Designing a minibinder against a WYL domain-containing protein

This site on a WYL domain-containing protein from Bacillota poses a problem of mixed chemistry. Aromatic and other nonpolar side chains, which gain from being covered, share the surface with arginines and lysines, which need water or polar partners. A binder has to accommodate both.

The target sequence: MISVYYNQKYGFLIVPNAIERFMGCYISIEPTIEIMAEETIDKIGCAIRKGIKIAESSPKVDESQLNNFWKQTKYKSFPTFSKNYQRIDLKQNGDELEIRRWERNNRGGYSRKTEEKDYINFIEMSDYELGLFIKKMFEPCEIRIDETERFETLEGKIISYSIPNEHYKNIGDGHTDSYMTYRNEDYDKLYISFLIGDGTDCTDEVSIKNHYKKIYKQMSNIKFESKCNKKYVHFLTENGEVLLSFIDNGYVEFFMCIPYNIERKVQKESIEQYLKMLFSIKIEDK

The starting design, a 90-residue helical minibinder: MRRRRRSAKRIERLIEELAERIEGGLMDLDELKEELMEMVNEARADGLLEPLLVAVKKLYDKFKEEDDEQSKKIAKFLKKLIEYVERLMK

All structures and binding effects described here are predictions, and nothing has been measured.

At the start, binder helix 1 lies against target R107. Helix 2 forms salt bridges with target R87, R100 and R112 and reaches target L66, W70 and F78, while helix 4 covers the target loop bearing F22 and M23. Each variant mutates the current lead, meaning the best binder so far, and is compared with it.

1. R21→E makes the modelled interaction far weaker. In the current lead, R21 on helix 1 only grazes target S111 and R112, yet with glutamate the binder cannot be placed reliably. Such light contacts do not explain so large a loss, and arginine stays.

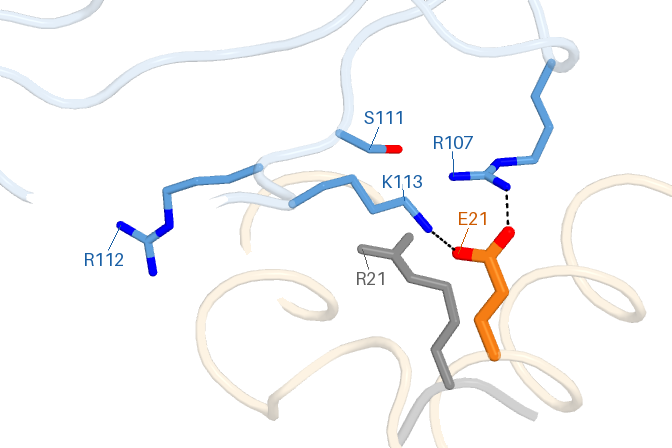
R21→E near target R107, S111, R112 and K113, with the old side chain gray, the new one orange and target residues blue. Throughout, dashed lines are the polar contacts of just the one model drawn; the description keeps to bonds found in a majority of the models.

2. L81→M/Y84→V is far inferior by the score. On binder helix 4, L81 rests against target M23, and Y84 spans target E20, F22, M23 and E63. The variant has no dependable binding arrangement. Valine is probably too small to replace the ring, though the two mutations cannot be judged separately.

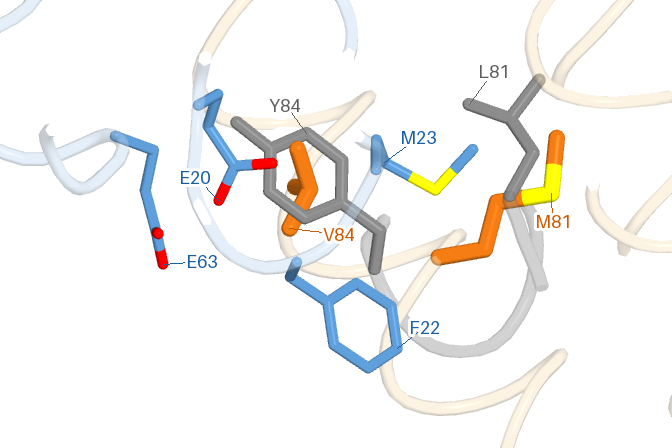
Y84→V and L81→M with target E20, F22, M23 and E63.

3. R6→Y/S7→G/E38→D/K80→F weakens the modelled interaction. The two helix 1 positions lose their contacts with target L154, I196 and D177, while binder D38 keeps the salt bridge to target R87. Binder F80 still meets target M23 but lacks lysine's packing and backbone hydrogen bond with target F22. Any of these losses could contribute.

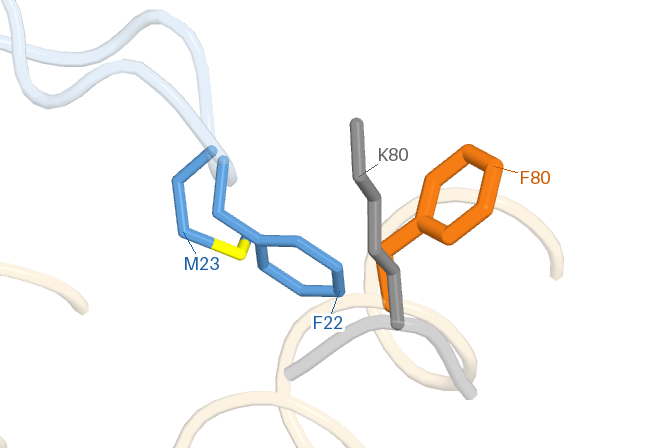
K80→F beside target F22 and M23.

4. N41→Q leaves the score about the same. On helix 2, the longer amide keeps its contact with target L66, reaches target I27 and hydrogen bonds to the backbone of target S28. Elsewhere, packing against target E63 passes from binder Y84 to binder R44. The added contacts bring no clear benefit, so the starting design remains the current lead.

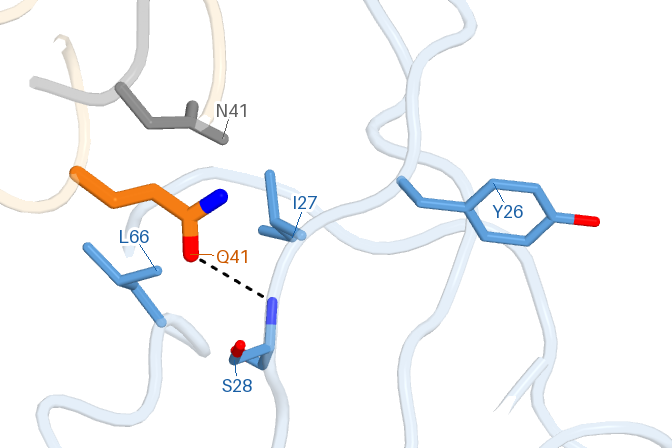
N41→Q with target Y26, I27, S28 and L66.

5. R2→K/L14→K/E17→M/R44→M is inferior by the score. Binder L14 and E17 both lean on target R107, the latter forming a salt bridge. Their replacements leave it: K14 bonds to the backbone of target Y110, and M17 merely brushes target S111. Binder position 44 trades a backbone hydrogen bond at target E63 for packing against target L66, and position 2 has no stable contact either way. Releasing target R107 is a plausible cost.

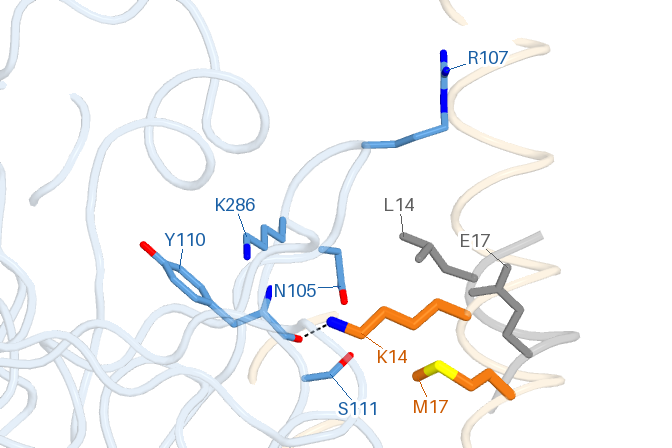
L14→K and E17→M with target N105, R107, Y110, S111 and K286.

6. E42→Q strengthens the modelled interaction and is carried forward. This helix 2 residue lies against target F78 both before and after, so no new contact explains the gain. A neutral amide may be easier than a charged carboxylate to shield from water beside an aromatic ring.

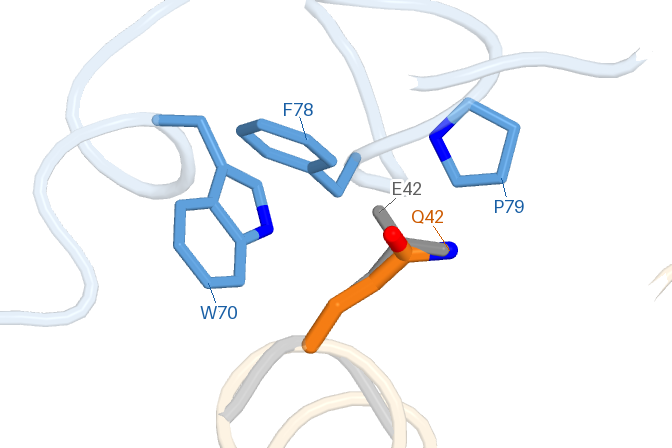
E42→Q near target W70, F78 and P79, with the old binder laid onto the new pose.

7. M27→L/N41→Q/A45→W/Y84→F is superior by the score, and all four mutations enter the current lead. The binder shifts, and its Q41 hydrogen bonds to target S28 and the backbone of target Y26. Binder W45 replaces alanine's backbone bond to target K71 with a bond to the backbone of target N67, and spreads across target S28, N68, F69, W70 and F78. Binder F84 keeps tyrosine's partners, while loop residue 27 loses a faint contact with target T114. No single mutation can take the credit.

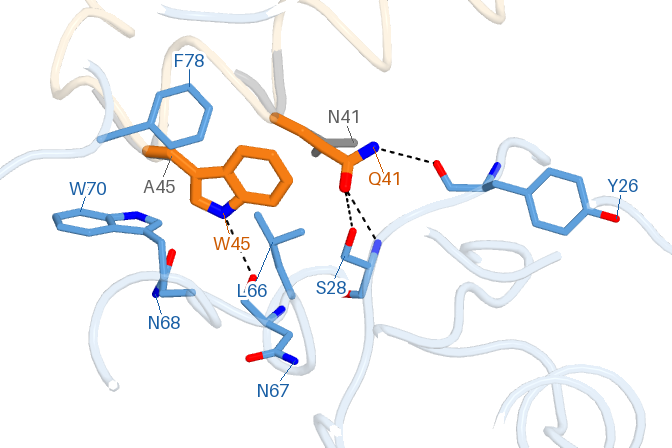
A45→W and N41→Q among target Y26, S28, L66, N67, N68, W70 and F78, with the old binder laid onto the new pose.

8. D46→E/L88→K makes the modelled interaction weaker. Binder residue 46, on helix 2, stays against target P79. On helix 4, K88 adds a salt bridge to target E63, where leucine only packs, and binder R44 forms one too. However, binder Q41 and W45 each lose a contact with target S28. Salt bridges compete with water, which may be why the new ones fail to compensate.

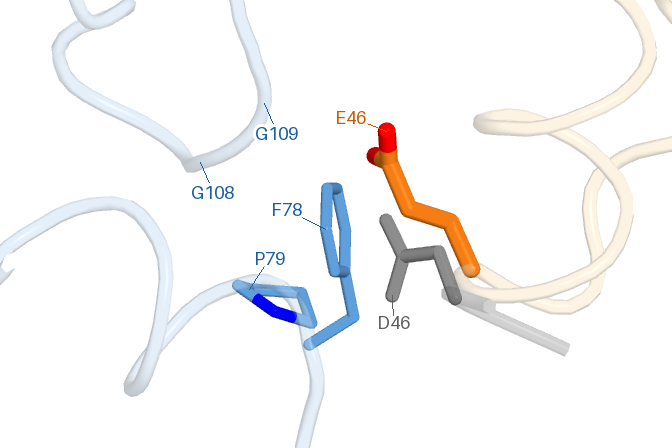
D46→E with target F78, P79, G108 and G109.

9. K80→E/L81→Q is far inferior by the score. In the current lead, both helix 4 residues cover target M23, and K80 also hydrogen bonds to the backbone of target F22. The variant yields no trustworthy pose. Glutamate cannot donate that bond and glutamine puts a polar group beside methionine, so both could disrupt this patch.

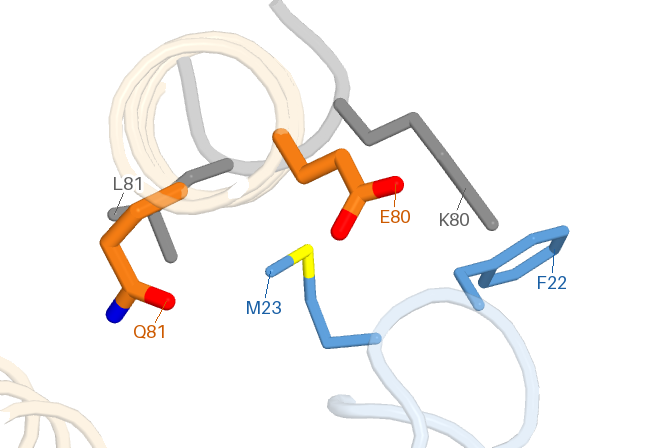
K80→E and L81→Q beside target F22 and M23.

10. R6→E/Q41→M/Q42→E/F84→H makes the modelled interaction much weaker. Binder position 6 no longer holds a positive charge against target R107, but the other mutations all give something up. M41 cannot make glutamine's hydrogen bonds to target Y26 and S28, E42 loses target Y110, and H84 loses target E20. Reversing the earlier gain at position 42 probably accounts for part of the drop.

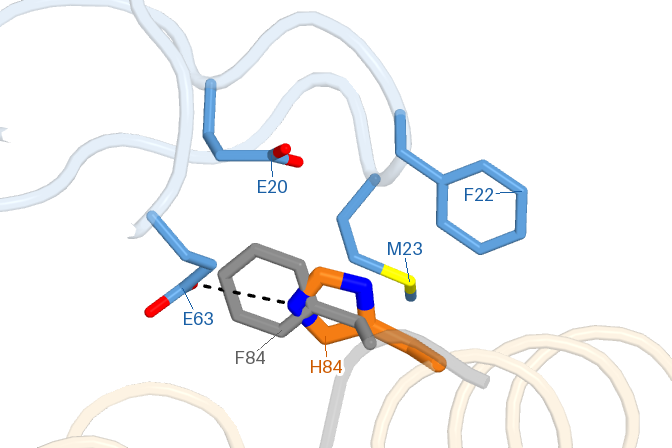
F84→H with target E20, F22, M23 and E63.

11. F84→Q is inferior by the score. Glutamine still touches target F22 and M23 but loses target E20 and E63, and binder W45 slips off target N68. This single mutation suggests that position 84 benefits from the broad, flat ring that phenylalanine and tyrosine share.

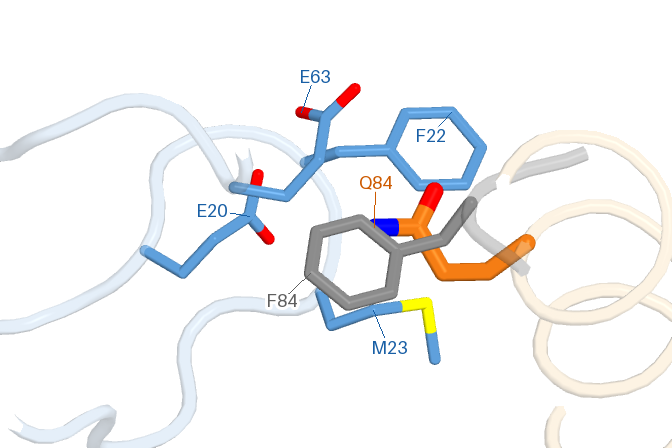
F84→Q with target E20, F22, M23 and E63.

12. D46→E leaves the modelled interaction essentially unchanged and is not kept. Glutamate retains target P79 and also reaches target F78, while binder R10 loses its hydrogen bond to target N105. Since this mutation is tolerated alone, the loss in variant 8 points to L88→K or to the combination.

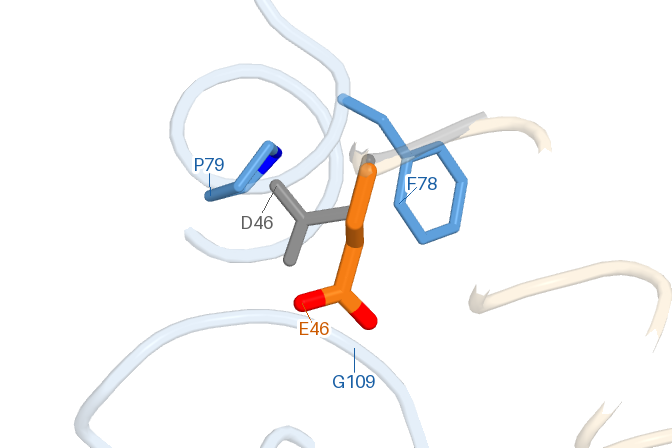
D46→E with target F78, P79 and G109.

13. E38→R/R44→S/W45→Y/F84→S is far inferior by the score. No reliable complex emerges, so only the old contacts offer clues. Binder E38 pairs with target R87, which an arginine would be expected to repel. The serines remove bulk from beside target L66 and F22, and tyrosine changes the ring facing target W70. Their separate effects are unknown.

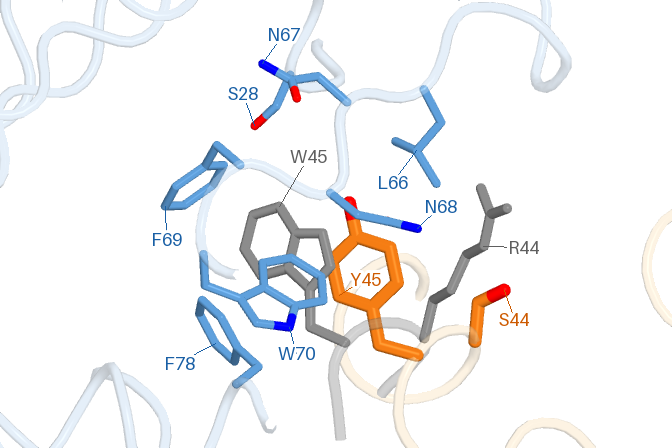
W45→Y and R44→S with target S28, L66, N67, N68, F69, W70 and F78.

14. M1→S/W45→G makes the modelled interaction stronger, and both mutations are carried forward. Binder residue 1 has no lasting target contact in either form. G45 gives up all of tryptophan's packing but restores the backbone hydrogen bond to target K71. The binder shifts, bringing its R10 back against target P79 and R107. Removing the bulky ring may let helix 2 settle more favorably, although that mutation is not tested alone.

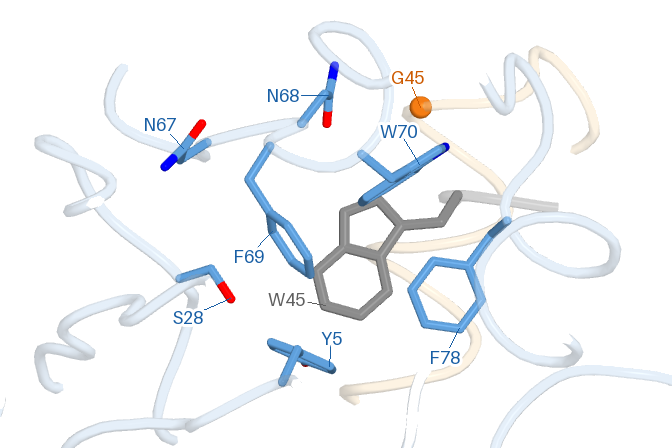
W45→G with target Y5, S28, N67, N68, F69, W70 and F78.

15. E17→K/D46→N is far inferior by the score. In the current lead, binder E17 pairs with target R107, while binder D46 now forms a salt bridge to target K71 and hydrogen bonds to target W70 and the backbone of target F78. In the variant the pose moves, leaving K17 skimming target E155 and N46 only loosely near target S77, F78 and P79. Losing acidic partners for two positive target residues is a likely cause.

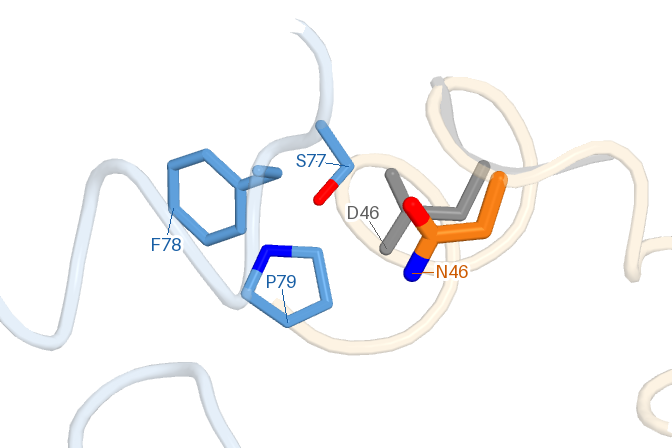
D46→N near target S77, F78 and P79, with the old binder laid onto the new pose.

16. K80→V weakens the modelled interaction. Valine keeps target M23 but loses both the packing and the backbone hydrogen bond at target F22. Binder E38, F77 and E83 also lose contact with target W102, C25 and F22, respectively. Lysine appears useful for its long chain and hydrogen-donating tip, which also fits variants 3 and 9.

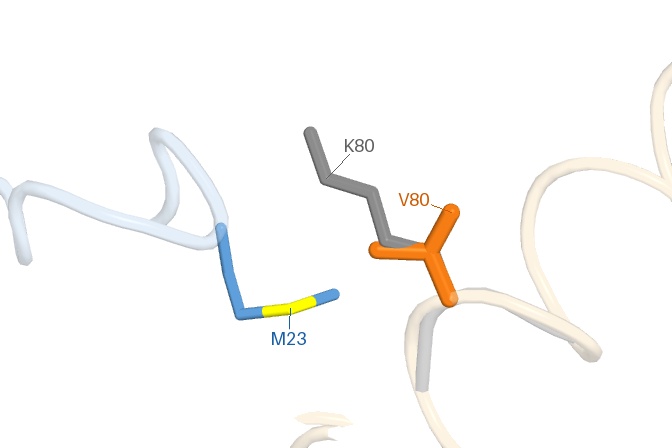
K80→V beside target M23, with the old binder laid onto the new pose.

17. R6→K is about level by the score, and the current lead stands. In this pose neither side chain holds a steady contact with the target, so exchanging one positive residue for another early in helix 1 would be expected to matter little.

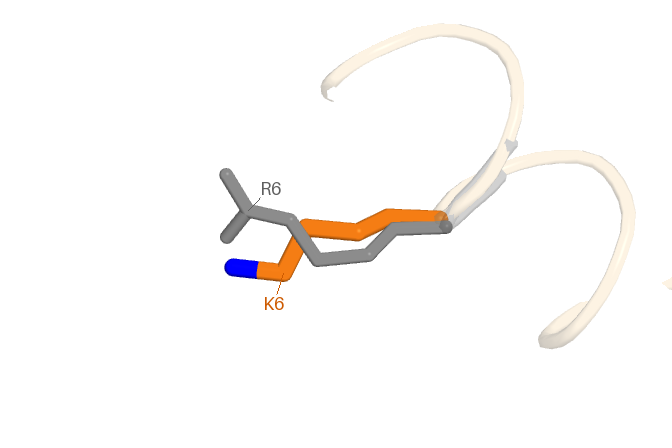
R6→K, with no target residue close enough to be drawn.

The best design overall is variant 14, which carries M1→S/M27→L/N41→Q/E42→Q/A45→G/Y84→F. It is far superior to the starting design by the score, and its interface is predicted with confidence.

The final sequence: SRRRRRSAKRIERLIEELAERIEGGLLDLDELKEELMEMVQQARGDGLLEPLLVAVKKLYDKFKEEDDEQSKKIAKFLKKLIEFVERLMK

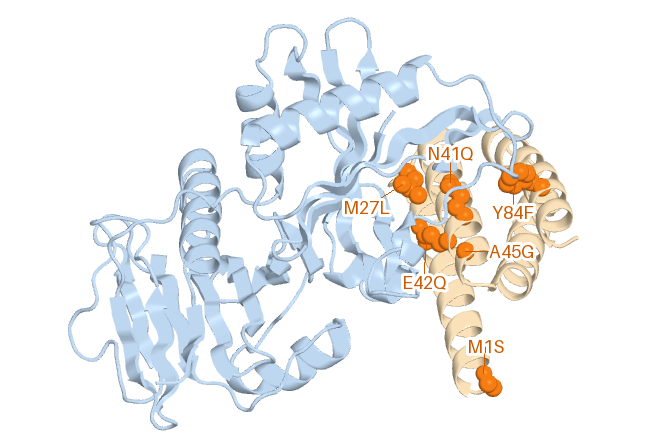
The whole final complex, with the target pale blue, the binder pale orange and side chains that differ from the start as orange spheres.

The predictions favor a binder that offers acids to the target's positive residues. Binder E17 meets target R107, E34 meets target R100 and R112, E38 meets target R87, and D46 meets target K71. Beside target F78, however, binder position 42 does better with neutral glutamine. Nearby, the favored design has Q41 bonding to the backbone of a target strand and a tiny residue at 45, though both gains come only in combination with other mutations.

Over target F22 and M23, the predictions favor nonpolar cover from binder M37, F77 and L81, a phenylalanine or tyrosine ring at 84, and lysine at 80. They argue against shrinking that ring, replacing K80, reversing the charge of binder R21, or removing the paired acids. Extra contacts alone are a poor guide to predicted affinity here, since a design with glycine at 45 outranks one with an extensively packed tryptophan.